Researcher: The target is a thioredoxin-like protein from Pseudonocardiaceae.

Target sequence: MLEIYVSPGCVGCRRASAYADALRQHRPDQPVRVIDLATHQGPLPDGVIGTPTYRLGGRIISLGNPAWEELLDTLDNRLNRVHDA

Starting binder: MSLSEALKEIIRIIEEAKKTGSKSKAVREVKKVLIENKEAFPIDEEIVEKLKKAKTIKELRRVIHEANQKVEDSEEVIKAYAEILAKLRALQ

A model of the two together, with the target as the first chain:
Amino acid sequence: MLEIYVSPGCVGCRRASAYADALRQHRPDQPVRVIDLATHQGPLPDGVIGTPTYRLGGRIISLGNPAWEELLDTLDNRLNRVHDA
Amino acid sequence: MSLSEALKEIIRIIEEAKKTGSKSKAVREVKKVLIENKEAFPIDEEIVEKLKKAKTIKELRRVIHEANQKVEDSEEVIKAYAEILAKLRALQ
Repeated sequence: MLEIYVSPGCVGCRRASAYADALRQHRPDQPVRVIDLATHQGPLPDGVIGTPTYRLGGRIISLGNPAWEELLDTLDNRLNRVHDA
Repeated sequence: MSLSEALKEIIRIIEEAKKTGSKSKAVREVKKVLIENKEAFPIDEEIVEKLKKAKTIKELRRVIHEANQKVEDSEEVIKAYAEILAKLRALQ
């Protein structure tokens, strides 16, 4: 699960939302959640100190937007399965 | 001339190249669509000059990556570049 934390008026959060949309189109087997701090209820995970923040499998992989190709490399290197077969 | 139409044409070009194996033709045609529609993204002159010089998929991806990084606030344009890059990555 890739989580992308965003907030209203956040510098770079439009880019983060665009990347989430592009991933949903090109990587449908990679689950992606966009979590808006304005509507999120409950505690934030450790390390979510600003937006955008990218969290993969419980680990912070980027504070701020990564380069698109670096994000794709990270997803490919995790060898994550989208579902239990 | 629209961004949406340019994106659709670029994706069509890349998908054809996957079938034919002609990467150099894809590079030439994708560059042409980008340059011809530079006002729809927009694409500044620095990137246009780099596009003209790109001859390989790797070089083309690098220039498009630079163009994507320069986009400030258009979610639609950022998504378009990201989609093109993902398709080019799969072609290589």

Modeller: Every structure and outcome here is computed from predicted models of the interface, not measured.

Researcher: The first candidate is His65Val/Ala82Thr. Binder His65 rests on target Ala67, while Ala82 sits against target Tyr19 and Trp68, with a backbone hydrogen bond to the latter.

Modeller: It is predicted to weaken binding. Val65 shifts to target Glu69, and Thr82 touches both rings but loses the hydrogen bond. A branched side chain may crowd position 82, though either mutation could be responsible.

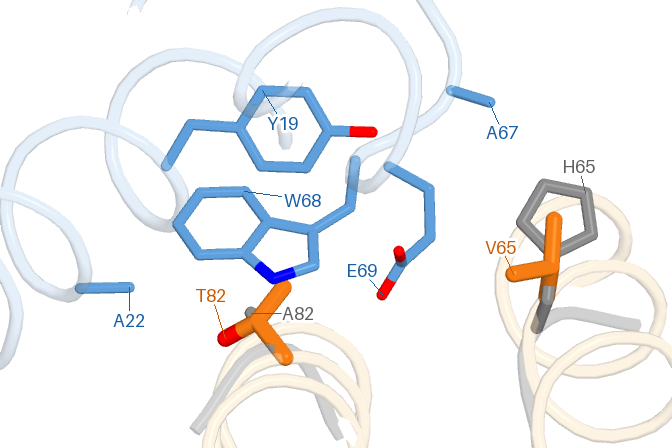
Ala82Thr/His65Val near target Tyr19, Trp68 and Glu69, with old side chains gray, new ones orange and target residues blue. In every panel, a dashed line is a polar contact in that particular model; the description keeps to bonds found in a majority of the models.

Researcher: What about Glu75Leu/Lys87Arg? Binder Glu75 lies against target Arg14, close to the like-charged Asp21, and Lys87 touches target His26.

Modeller: The pair is predicted to be severely damaging. No reliable binding arrangement emerges, so contacts cannot explain why.

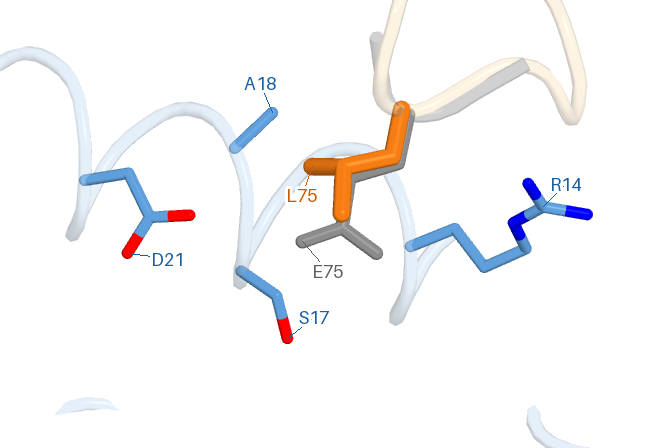
Glu75Leu beside target Arg14, Ala18 and Asp21.

Researcher: Gln69Met/Asp73Leu/Ala82Gln changes the alanine beside the target's rings. Binder Gln69 only grazes target Arg15 and Tyr19, and binder Asp73 makes a backbone hydrogen bond to target Arg14.

Modeller: Predicted binding weakens greatly, and the binder's placement becomes uncertain. Glutamine may be too large for position 82, but that is only an inference.

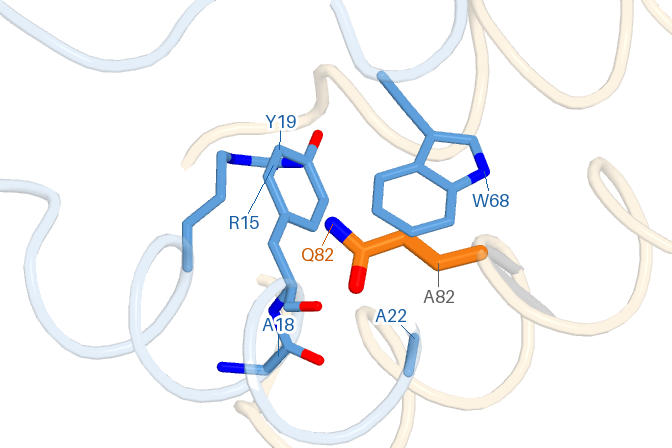
Ala82Gln laid onto the earlier design's pose, near target Tyr19 and Trp68.

Researcher: And Lys79Tyr/Arg89Lys? Binder Lys79 touches target Asp21, while Arg89 forms salt bridges with target Asp73 and Asp76.

Modeller: This is predicted to be very damaging, leaving no dependable model of the complex. Tyrosine removes a positive charge beside an acid, and lysine may span two aspartates less well than arginine.

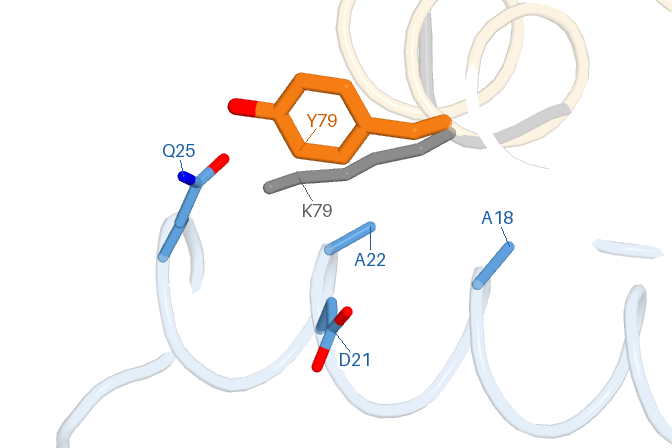
Lys79Tyr overlaid on the earlier design's pose, near target Asp21 and Gln25.

Researcher: Ile78Ala/Ala82Ile/Arg89Lys alters the same alanine and arginine, plus binder Ile78, which nestles against target Arg15, Ala18 and Tyr19.

Modeller: A large loss of binding is predicted, with no trustworthy placement. Shrinking Ile78 plausibly removes packing that extra bulk at 82 cannot replace.

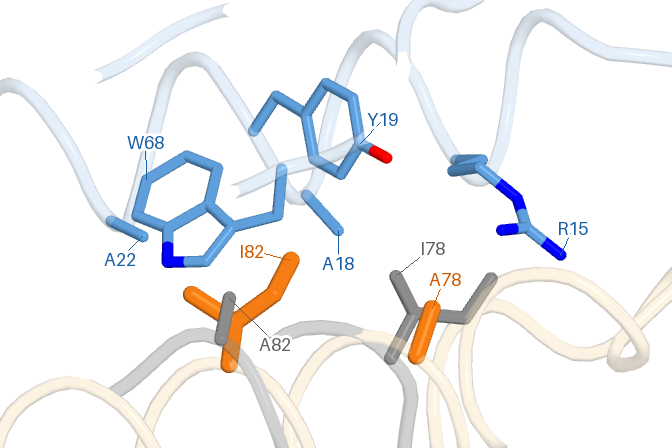
Ala82Ile/Ile78Ala near target Arg15, Ala18, Tyr19 and Trp68.

Researcher: How does Asn68Tyr/Glu75Arg/Lys79Arg fare? Binder Asn68 hydrogen-bonds to target Arg15 and Tyr19; the other two touch target Arg14 and Asp21, respectively.

Modeller: It is predicted to weaken binding sharply. The new contacts are uncertain, but losing the amide's bonds and placing positive charge beside target Arg14 could both hurt.

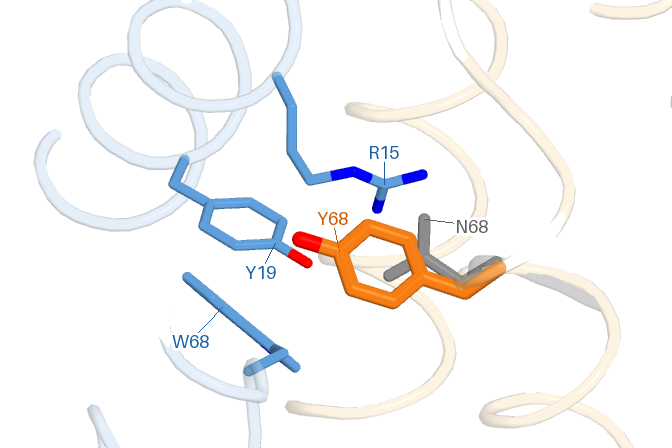
Asn68Tyr laid onto the earlier design's pose, beside target Arg15, Tyr19 and Trp68.

Researcher: Next is His65Asn/Gln69Glu, replacing the histidine on target Ala67 and the glutamine that skims target Arg15 and Tyr19.

Modeller: This is predicted to strengthen binding greatly and becomes the current lead. Asn65 hydrogen-bonds to the backbone of target Glu69, while the binder's own Glu69 takes over the Ala67 contact. Binder Lys79 also gains a salt bridge to target Asp21. A compact amide may suit that backbone, though neither mutation is tested alone.

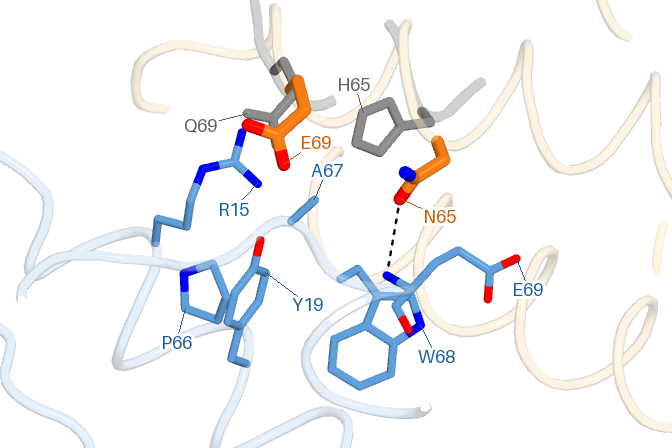
His65Asn/Gln69Glu near target Ala67, Trp68 and Glu69.

Researcher: On that lead, what does Arg61Gly/Leu85Asp do? Binder Arg61 forms a salt bridge with target Glu69, and Leu85 leans on target Trp68 and Glu69.

Modeller: Binding is predicted to weaken. Asp85 hydrogen-bonds to Trp68, but Gly61 makes no lasting contact, and target Glu69 loses its salt bridges to binder positions 61 and 89. A more negative surface probably suits this acidic patch poorly.

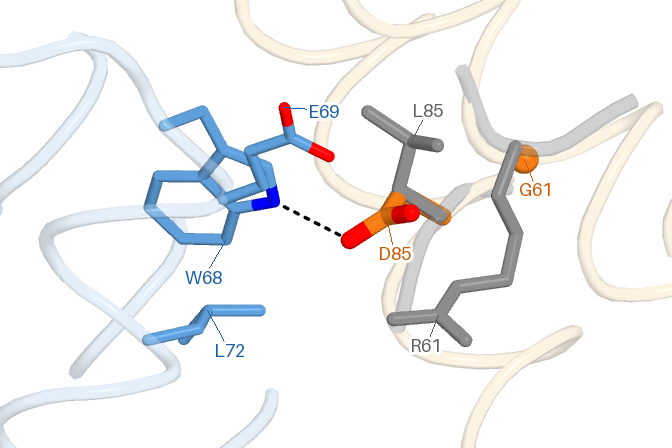
Leu85Asp/Arg61Gly near target Trp68, Glu69 and Leu72.

Researcher: Consider Asp73Gly/Ala82Pro. Binder Asp73, in a loop, now has a salt bridge to target Arg14, and Ala82 still bonds to target Trp68.

Modeller: These are predicted to be highly damaging. Gly73 keeps the backbone bond but not the bridge. Pro82 touches both target rings without the Trp68 bond, and may distort its own helix.

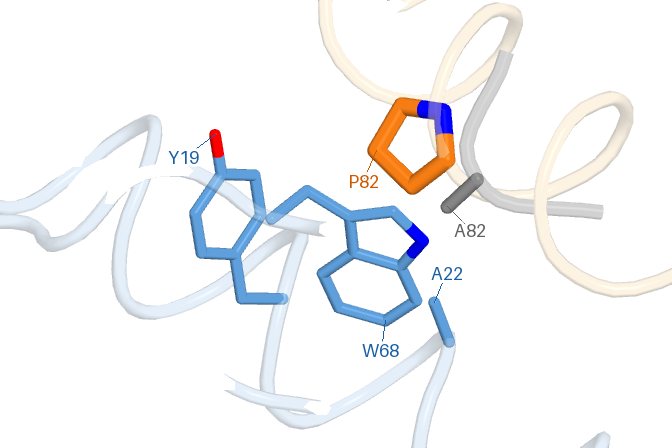
Ala82Pro beside target Tyr19, Ala22 and Trp68.

Researcher: What about Arg62Lys/Ala86Leu? Binder Arg62 has no persistent target contact, and Ala86 touches target His26.

Modeller: The pair is predicted to be advantageous and joins the current lead. Leu86 reaches target His26, Arg27, Trp68 and Leu72, while Lys62 stays out of contact. Filling this partly hydrophobic patch is the likelier explanation, although the mutations come together.

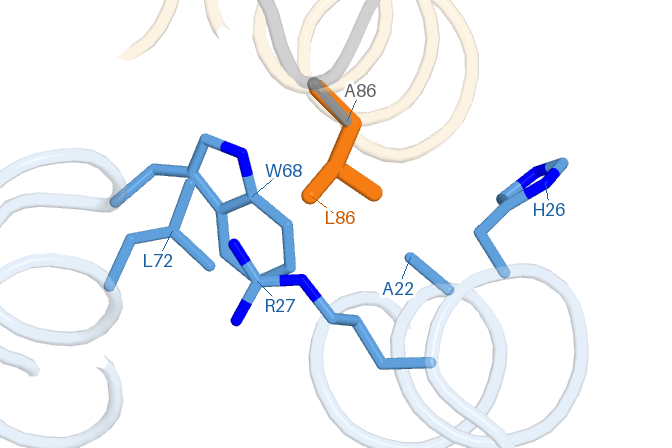
Ala86Leu among target His26, Arg27, Trp68 and Leu72.

Researcher: In Tyr81Leu/Glu83Ile, binder Tyr81 has no regular partner on the target, and Glu83 rests on target His26.

Modeller: This candidate is predicted to weaken binding. Ile83 adds contact with target Ala22, but binder Lys79 loses its salt bridge. Leu81 remains off the interface, so any cost there might lie within the binder's fold.

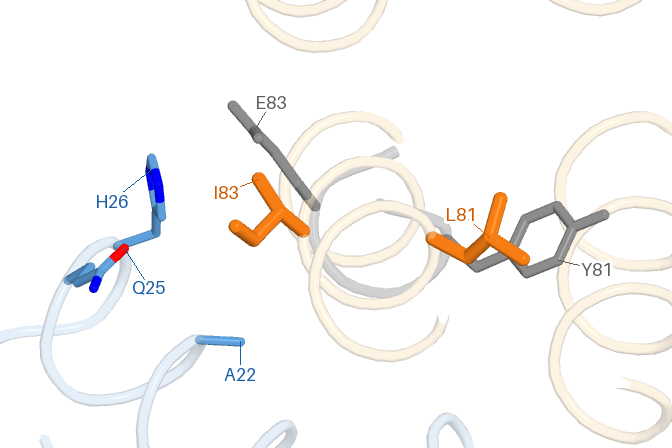
Glu83Ile/Tyr81Leu with target Ala22, Gln25 and His26.

Researcher: And Val71Ala/Glu75Leu/Ala82Trp? Binder Val71 and Ala82 make backbone hydrogen bonds to target Arg15 and Trp68, respectively, and Glu75 touches target Arg14 and Ala18.

Modeller: Predicted binding falls steeply. Trp82 spreads over target Ala18, Tyr19, Ala22 and Trp68, but binder Ile78 loses Ala18 and Tyr19. Ala71 scarcely reaches Arg15, and Leu75 keeps only Arg14. The large ring may push neighbouring contacts apart.

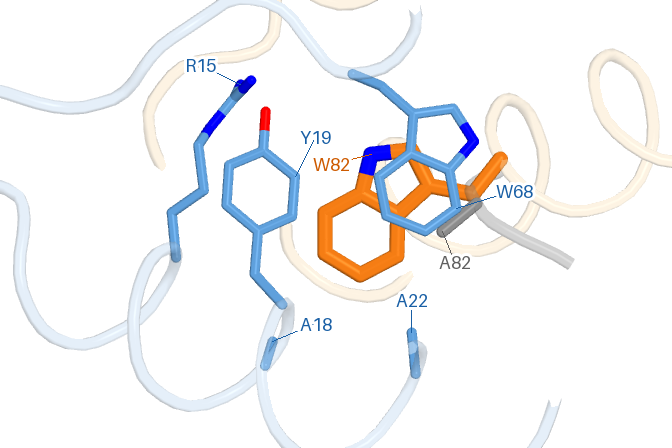
Ala82Trp near target Ala18, Tyr19, Ala22 and Trp68.

Researcher: Asn68Leu/Leu86Val/Arg89Leu replaces the amide bonded to target Arg15, the leucine spanning target His26 and Leu72, and the arginine bridging target Glu69, Asp73 and Asp76.

Modeller: It is predicted to be damaging. Leu68 meets target Trp68 but loses the side-chain bond to Arg15, Val86 no longer reaches target Arg27, and Leu89 only brushes Leu72. The lost polar pairings probably matter.

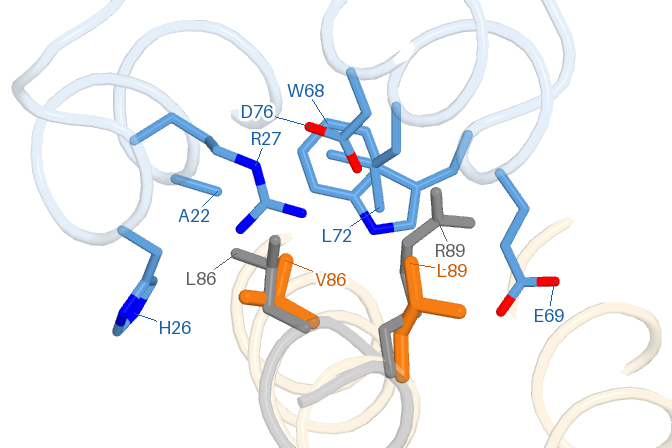
Leu86Val/Arg89Leu near target His26, Glu69, Leu72 and Asp76.

Researcher: How about Asp73Gln/Glu75Trp? In the current lead, binder Asp73 hardly meets target Arg14, while Glu75 lies on Arg14 and Ala18.

Modeller: Much weaker binding is predicted. Gln73 makes a backbone bond to Arg14, and Trp75 covers target Arg14, Ser17, Ala18 and Asp21. These added contacts don't explain the loss; removing two negative charges near the target's arginines might.

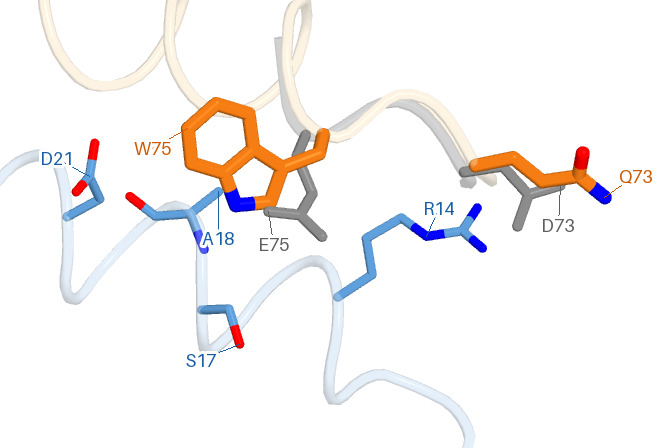
Glu75Trp/Asp73Gln near target Arg14, Ser17, Ala18 and Asp21.

Researcher: Glu75Ser/Ile78Ala shortens that same glutamate and the isoleucine against target Arg15, Ala18 and Tyr19.

Modeller: Together they are predicted to weaken binding. Ser75 retains only target Arg14, and Ala78 only Arg15, which suggests too little coverage of this target helix.

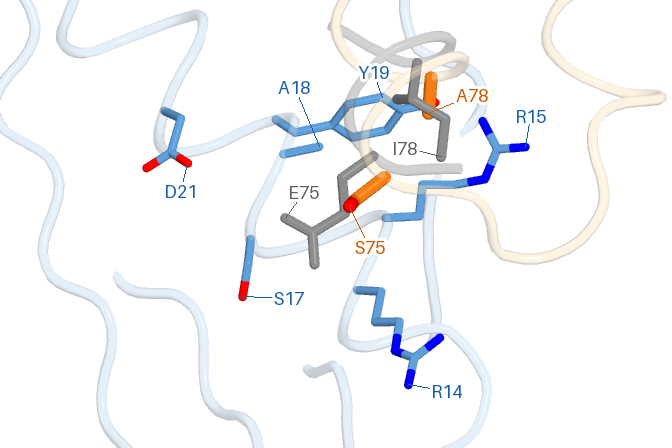
Glu75Ser/Ile78Ala near target Arg14, Arg15, Ala18 and Tyr19.

Researcher: What of Asn68Phe/Val71Glu/Leu86Phe? The first two binder residues bond to target Arg15, and Leu86 contacts target His26, Arg27, Trp68 and Leu72.

Modeller: The predicted damage is large. Phe68 and Glu71 keep their backbone bonds, and Phe68 adds aromatic packing, but the amide's bond disappears. Phe86 loses Trp68 and Leu72, so a flat ring may fit there less well than leucine.

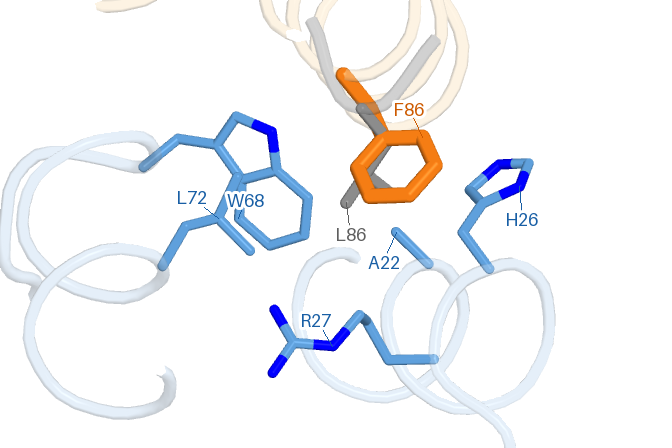
Leu86Phe among target His26, Arg27, Trp68 and Leu72.

Researcher: Next is Ser22Lys/Glu83Ile/Leu85Ala. Binder Ser22 has no stable target contact, Glu83 touches target His26, and Leu85 lies on target Trp68 and Glu69.

Modeller: This is predicted to strengthen binding, making it the current lead. Ile83 covers target Ala22 and His26, Ala85 only skims its former partners, and Lys22 stays off the interface. Binder Asn65 now bonds to the side chain of target Glu69. Ile83's nonpolar packing may help, but it also appears in the losing Tyr81Leu/Glu83Ile, so the cause is unresolved.

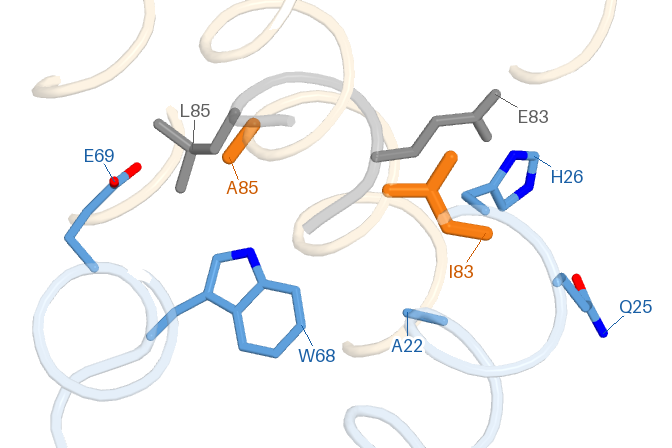
Glu83Ile/Leu85Ala near target Ala22, His26, Trp68 and Glu69.

Researcher: And Arg61Tyr/Asn68Lys? Binder Arg61 pairs with target Glu69, and Asn68 hydrogen-bonds to target Arg15.

Modeller: Binding is predicted to weaken substantially. Tyr61 touches Glu69 without a salt bridge. Lys68 bonds to target Tyr19 but brings positive charge beside Arg15, so both sites probably lose favorable polar interactions.

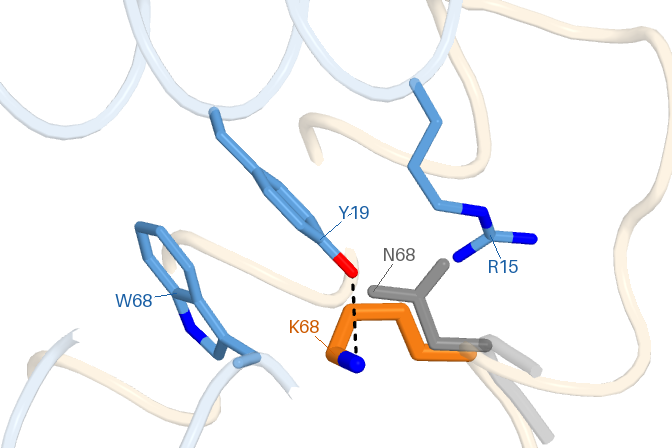
Asn68Lys beside target Arg15, Tyr19 and Trp68.

Researcher: Which design comes out best overall?

Modeller: The one carrying Ser22Lys/Arg62Lys/His65Asn/Gln69Glu/Glu83Ile/Leu85Ala/Ala86Leu, which is predicted to bind far better than the start, with a confidently modelled interface.

Final binder: MSLSEALKEIIRIIEEAKKTGKKSKAVREVKKVLIENKEAFPIDEEIVEKLKKAKTIKELRKVINEANEKVEDSEEVIKAYAIIALKLRALQ

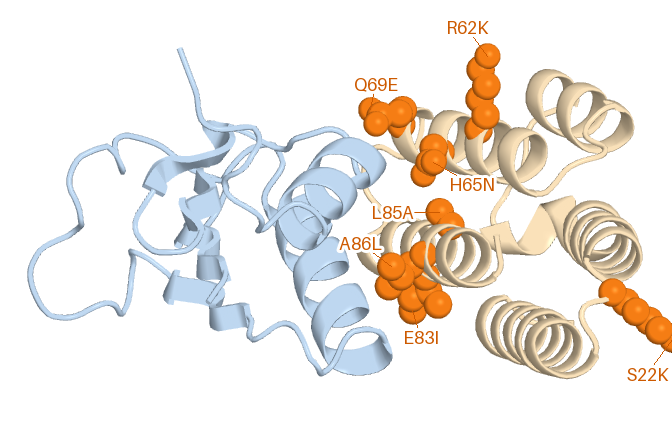
The whole final complex, with the target pale blue, the binder pale orange and side chains that differ from the start as orange spheres.

Researcher: What does this target want from a binder?

Modeller: The predictions favor a closely fitted nonpolar core: binder Ile78 against target Ala18 and Tyr19, a small Ala82 beside target Trp68, and Leu86 between target His26 and Leu72. Isoleucine at 83 and alanine at 85 are compatible with that core.

Around it, they favor polar partners: binder Asn68 and the Val71 backbone for target Arg15, Arg61 and Asn65 for target Glu69, and Arg89 for target Glu69, Asp73 and Asp76. Binder Glu75 beside target Arg14 and Lys79 beside target Asp21 also seem worth keeping, since every candidate replacing either loses.

They disfavor larger residues or proline at binder position 82, trimming 78, an aromatic ring at 86, hydrophobic or positive residues at 68, and removing the arginines that face the target's acids. Every candidate combines mutations, so these preferences for single positions remain inferences.